Q: What are the starting sequences, and how does the binder sit?

A: The target is a phosphoesterase from Negativicutes, possibly a single domain: MRIGVISDTHGVKKAMDRVILDAGKVDLWLHAGDYSQDAPYLEAKTGVPVYAVCGNCDVYEDRGPVELVTKLEGTTLAMVHGNRYVSRSRWDNLIYWGQEKNAQVVVFGHIHTPVNEVIDGILVINPGSAAKPRGDVPTYGILTLEKGRAPFFEVRELAK

The starting minibinder, with 89 residues: SRRERMREFAREFIREFFRIYAPAYPRRVYRALKRFFRENAGVEDPEELYRRLRDYYVEKFGEKYRIVFESNSELRETMVELYRRRVQQ

Modelled complex:
Amino acid sequence: MRIGVISDTHGVKKAMDRVILDAGKVDLWLHAGDYSQDAPYLEAKTGVPVYAVCGNCDVYEDRGPVELVTKLEGTTLAMVHGNRYVSRSRWDNLIYWGQEKNAQVVVFGHIHTPVNEVIDGILVINPGSAAKPRGDVPTYGILTLEKGRAPFFEVRELAK
Amino acid sequence: SRRERMREFAREFIREFFRIYAPAYPRRVYRALKRFFRENAGVEDPEELYRRLRDYYVEKFGEKYRIVFESNSELRETMVELYRRRVQQ
């Protein structure tokens, strides 16, 4: 299963279009928030489902959930935007949350910086932002999940 | 009563559905799920109820969503466990 991972798109359709073109075919998308309301656009353009959590900028009354805990290809995945767990220098609370959920993969957003690290046996990933990168380079990610194989995440950089 | 237990089951399952899947159209999905459980309150086999939910969702929102129900064992298992606990117990 090839999964597009995107976050912090902030309504910028052009940024999402660049991700869609670069990613090619994926089986589904994960959107880690800001704005979860970008998920309909991503679904319409790609023709595949989007799983989307609310971020700190998602203030709409009918917004979706703030947390996702699911199982894909035998892998337990937890996703949260991260605004309540993460500053740029502290991820302890995010790791504890992932452990509580028995997660093998933790997906977050919020900081607009890509992350691809194994911490306490958990693959901790952040796609960064294609719309508003903290650094100079817009990013998204591809997560590969296969039964009987370790989860694999690739941060994809978009040309300026 | 069984009616009351079915309503509690449906409310709890809908909450878990959003935690497990997190759909792109949360308001439309919430209303559709409420209608589904109202119209299928008489179904006594949770595995059949899950298959009906899948078929209803795919018919309403499109074939692309079939993978959500067929690739995610947690949705099915959650429905079966909650039904057993709330309706059959």

Binder residues 18–27 lie along the target's strand edges and loops, with backbone hydrogen bonds to Ala52, Val69 and Thr70. Binder helix 4 covers target Pro49 and Tyr51. All structures and binding effects here are computed, not measured.

Q: Is Ala22→Val + Asn72→Lys predicted to bind more strongly or weakly than its parent, the best design so far?

A: Far more weakly, with no reliable pose. Ala22 bonds to target Ala52's backbone and Asn72 to target Thr70. Valine may crowd the first site, or lysine misfit the second. The parent stays.

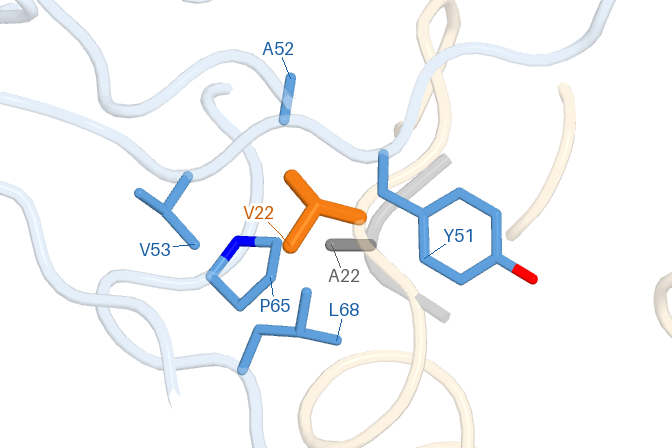
Ala22→Val overlaid on the parent's pose near target Ala52 and Pro65, with old side chain gray, new orange and target blue. In every panel, a dashed line is a polar contact in that particular model; the discussion ignores those that don't recur across predictions.

Q: I'm considering ordering Ile20→Arg + Tyr21→Phe. Should I expect better or worse binding?

A: Expect much worse, with uncertain placement. In the parent, Ile20's backbone bonds to target Thr70 and Tyr21 rests on target Tyr51. Either the added charge or the missing hydroxyl could be responsible.

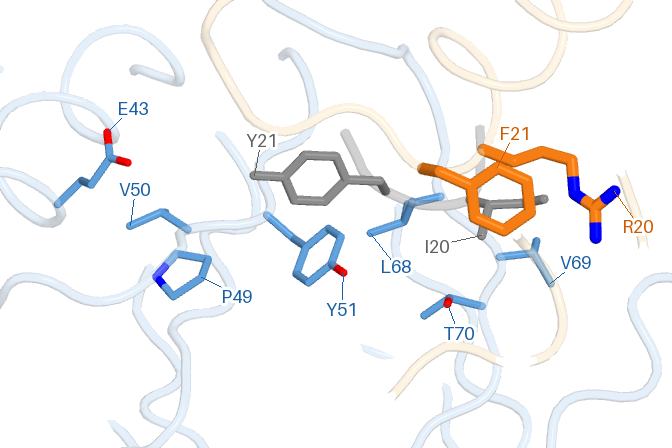
Ile20→Arg + Tyr21→Phe near target Tyr51 and Thr70.

Q: Does Pro26→Tyr count as a gain of binding?

A: No, a large predicted loss, without a dependable pose. Pro26 nestles against target Arg63 and Gly64, where a bulky ring may not fit.

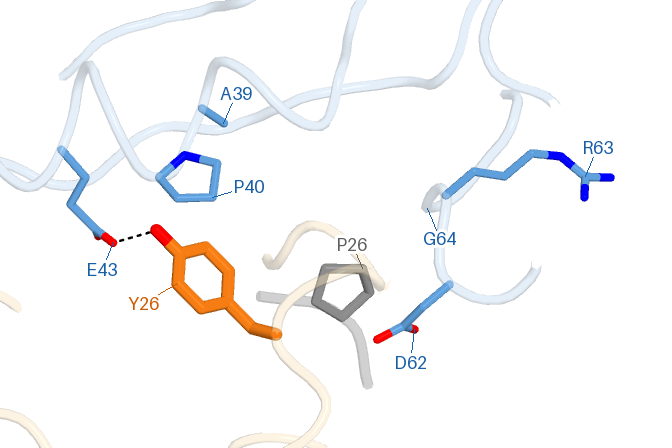
Pro26→Tyr near target Arg63 and Gly64.

Q: What does Ala24→Ser do to complex formation?

A: It is predicted to disfavor it, leaving the pose unresolved. Ala24's methyl meets target Ala39, Pro40 and Glu43, a spot that probably suits a hydroxyl less well.

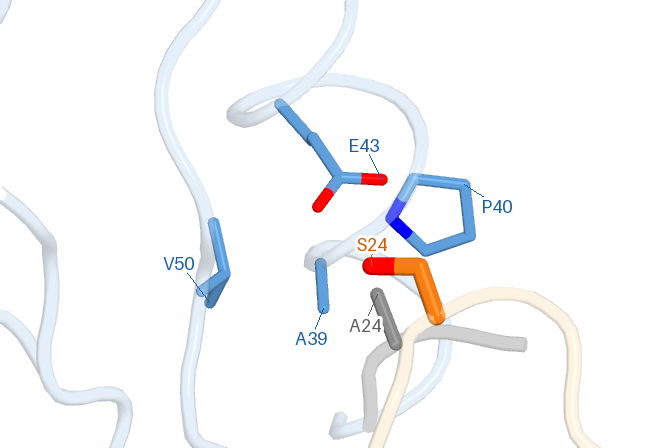
Ala24→Ser near target Ala39, Pro40 and Glu43.

Q: Is Tyr21→Lys a stronger or weaker binder?

A: Far weaker in prediction, with no trustworthy placement. A flexible, charged chain likely cannot replace the ring lying against target Tyr51.

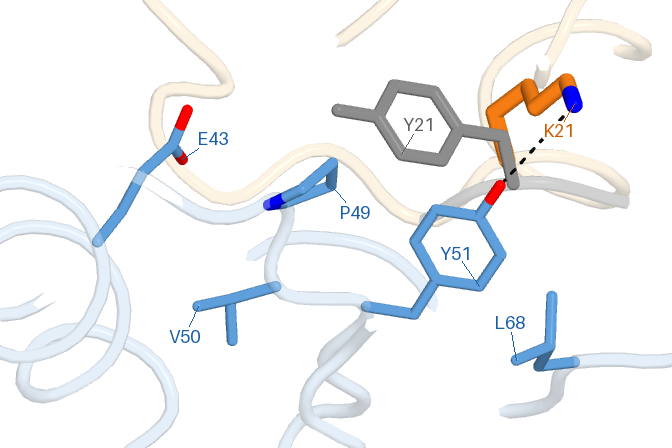
Tyr21→Lys near target Tyr51.

Q: Would Ser73→Glu + Glu74→Leu bind better or worse?

A: Much better, as modelled, and it becomes the parent. Ser73 had no stable contact. Binder Glu73 lies against target Lys71, pairs backbones with it, and bonds to the backbone of target Glu73 and Gly74. Leu74 settles on target Thr70, which the old glutamate only grazed. Binder Asn72 also gains a bond to target Tyr51. This candidate cannot apportion the credit.

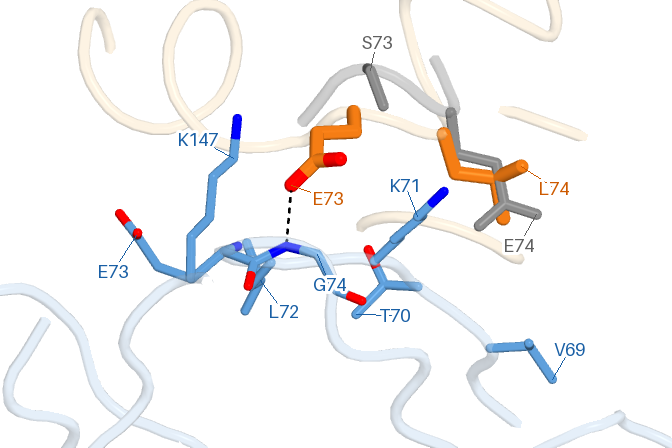
Ser73→Glu + Glu74→Leu beside target Thr70, Lys71, Glu73 and Gly74.

Q: Is Ser71→Thr a gain-of-binding candidate?

A: Yes, a predicted gain, and it is kept. Serine only brushed target Met1, whereas threonine packs against it, plausibly through its extra methyl.

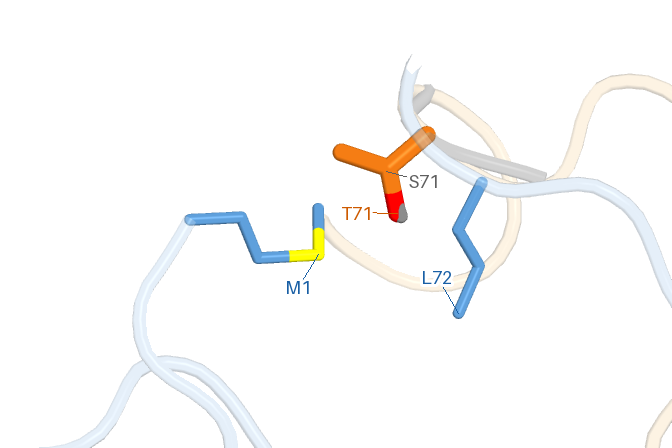
Ser71→Thr near target Met1 and Leu72.

Q: How does Tyr21→Ile affect complex formation?

A: It is predicted to disfavor it strongly. Isoleucine still touches target Tyr51, but binder Val68 loses that residue and Ile67 leaves target Asp27 and Pro49. Tyrosine's ring may help seat helix 4.

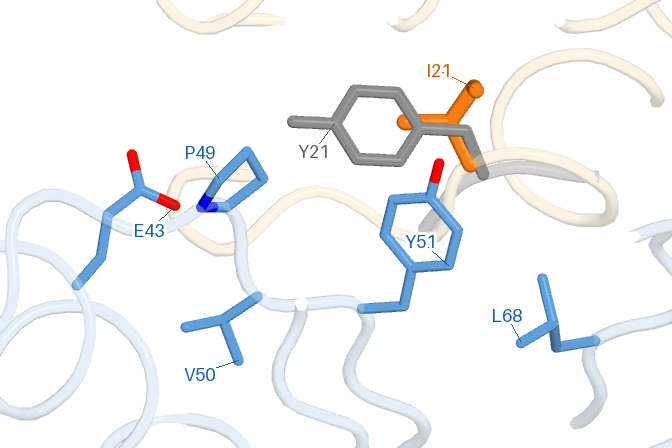
Tyr21→Ile near target Pro49 and Tyr51.

Q: Is Ile20→Phe + Tyr21→Leu stronger or weaker?

A: Far weaker, by computation. The binder shifts: Leu21 meets target Pro65 instead of Tyr51, and Phe20 takes over Arg19's backbone bond to target Val69. Binder Ala22 loses target Ala52. The backbone pairing appears to slip out of register.

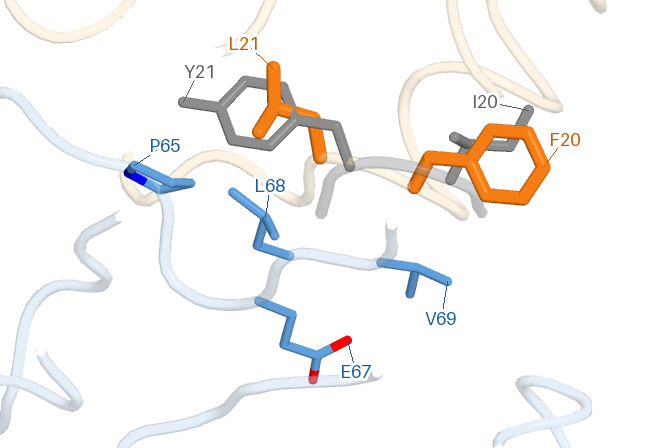
Ile20→Phe + Tyr21→Leu near target Pro65 and Val69, with the old binder overlaid on the new pose.

Q: If I ordered Asn72→Val, would binding improve or drop?

A: It is expected to drop sharply. Valine's side chain cannot make asparagine's hydrogen bonds to target Tyr51 and Thr70, and neighboring binder Glu73 loses its hold on target Lys71.

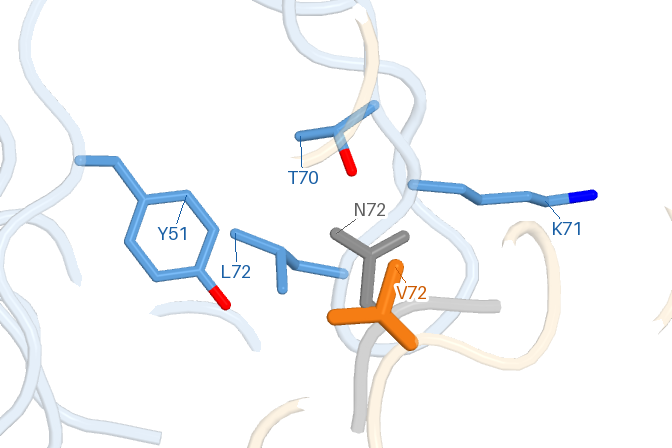
Asn72→Val near target Tyr51, Thr70 and Lys71.

Q: Does Ile20→Leu + Leu74→Lys gain binding?

A: Yes, in prediction, so both are carried forward. Leu20 keeps the backbone bond to target Thr70, while Lys74's long chain covers target Lys71 as well as Thr70. That wider contact may help, though neither mutation is isolated. The gain comes despite binder Arg19 nearing the like charge of target Lys101.

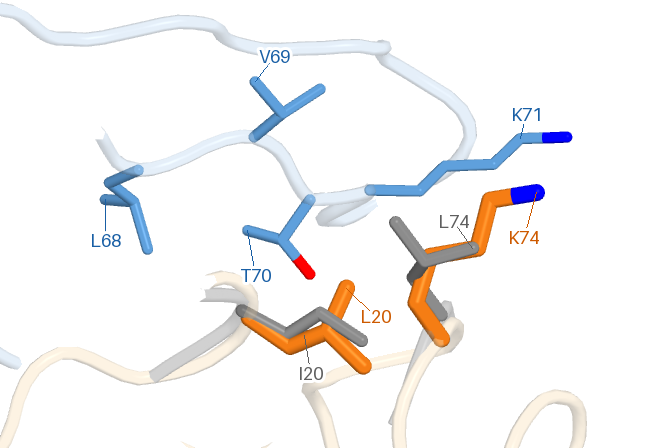
Ile20→Leu + Leu74→Lys near target Thr70 and Lys71.

Q: What happens to complex formation with Pro23→Glu + Tyr65→Leu?

A: It is predicted to suffer greatly, and no convincing pose emerges. Tyr65 bonds to target Glu43 and covers Pro49, and leucine lacks its hydroxyl. Pro23 hardly contacts the target but may stiffen the binder's loop.

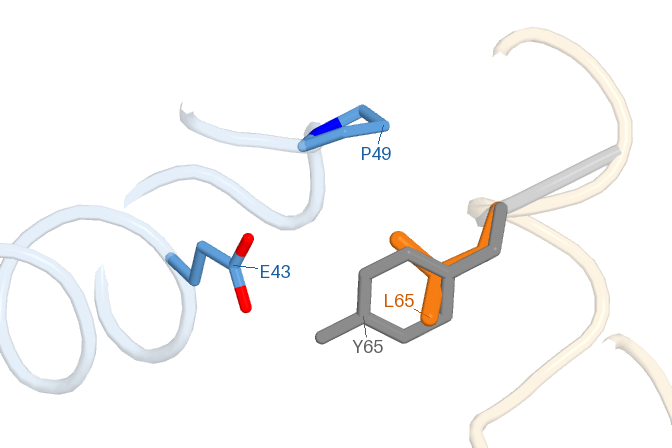
Tyr65→Leu overlaid on the parent's pose near target Glu43 and Pro49.

Q: Is Tyr25→Val + Arg27→Lys a stronger or weaker candidate?

A: Much weaker, as modelled. Tyr25 rested on target Pro40 and Arg27 on target Asp62. Neither shorter replacement holds a contact, perhaps for lack of reach, and the binder moves, breaking Arg19's bond to target Val69.

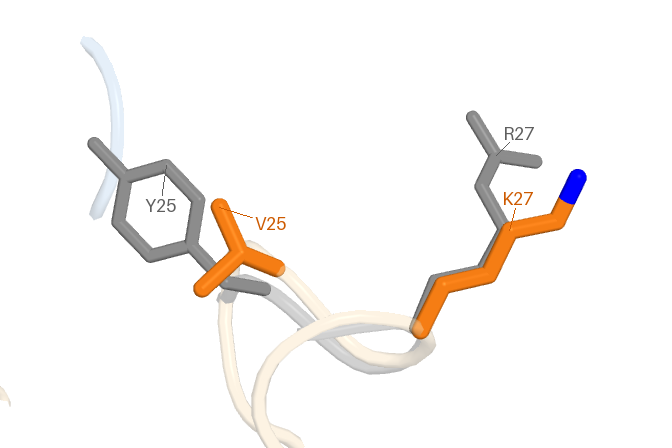
Tyr25→Val + Arg27→Lys, with the old binder overlaid on the new pose and no target residue close enough to draw.

Q: Should I expect better or worse binding from Phe18→Trp + Tyr25→Trp?

A: The prediction is far worse. Trp25 retains target Pro40, but Trp18 only skims target Pro65, where phenylalanine packed. Binder Pro26 slides from target Arg63 and Gly64 to Asp62, suggesting that the extra bulk disturbs the fit.

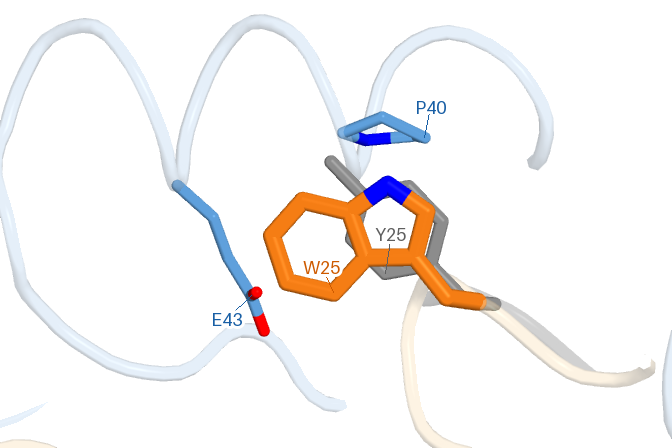
Tyr25→Trp near target Pro40 and Glu43.

Q: Is Leu20→Ile + Ala22→Asp a gain of binding?

A: No, a large predicted loss. Asp22 forms a salt bridge with target Arg63, but the binder shifts and loses its backbone bonds to target Ala52, Val69 and Thr70. Earlier parents tolerated Ile20, making aspartate the likelier cause.

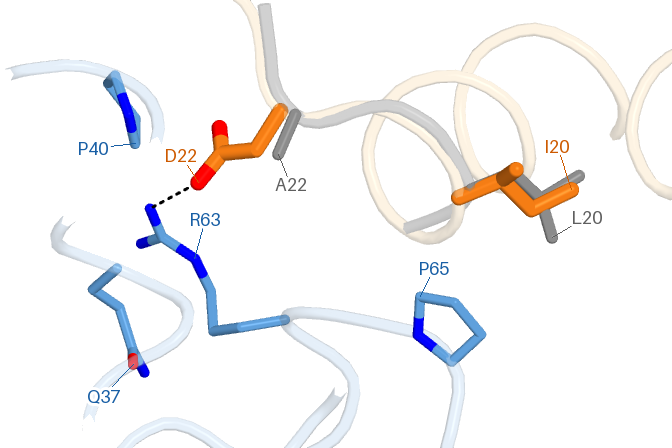
Leu20→Ile + Ala22→Asp near target Pro40, Arg63 and Pro65, with the old binder overlaid on the new pose.

Q: How does Glu73→Ser affect complex formation?

A: It is predicted to disfavor it, so the parent stays. Serine keeps the backbone pairing with target Lys71 but loses the packing there and the bonds to target Glu73 and Gly74. Glutamate's side chain therefore seems to contribute in its own right.

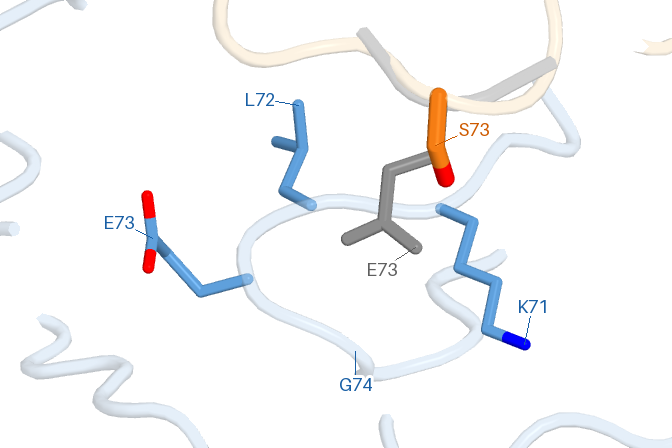
Binder Glu73→Ser near target Lys71, Glu73 and Gly74.

Q: Which design is best overall?

A: The one carrying Ile20→Leu + Ser71→Thr + Ser73→Glu + Glu74→Lys. It is predicted to bind far better than the start, with a confidently modelled interface: SRRERMREFAREFIREFFRLYAPAYPRRVYRALKRFFRENAGVEDPEELYRRLRDYYVEKFGEKYRIVFETNEKLRETMVELYRRRVQQ

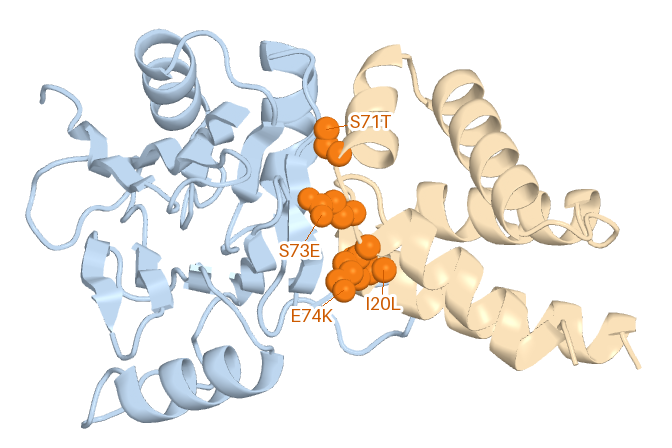
The final complex, target pale blue and binder pale orange, with changed side chains as orange spheres.

Q: What does this target want from a binder?

A: The predictions favor backbone bonds from binder positions 19, 20 and 22 to target Val69, Thr70 and Ala52, with tyrosine at 21 against target Tyr51. They favor compact side chains at Ala24 and Pro26, and probably Ala22. Binder Phe18, Tyr25, Arg27 and Tyr65 look worth retaining, though each changed only alongside another mutation.

Around the end of helix 4, they favor threonine at 71 for target Met1, asparagine at 72 for hydrogen bonds, glutamate at 73 to reach the target's loop backbone, and a side chain at 74, such as lysine, that covers target Thr70 and Lys71.

They argue against replacing Tyr21, putting bulk or polarity where small nonpolar residues fit, removing Asn72's bonding groups, and trading backbone pairing for a new salt bridge.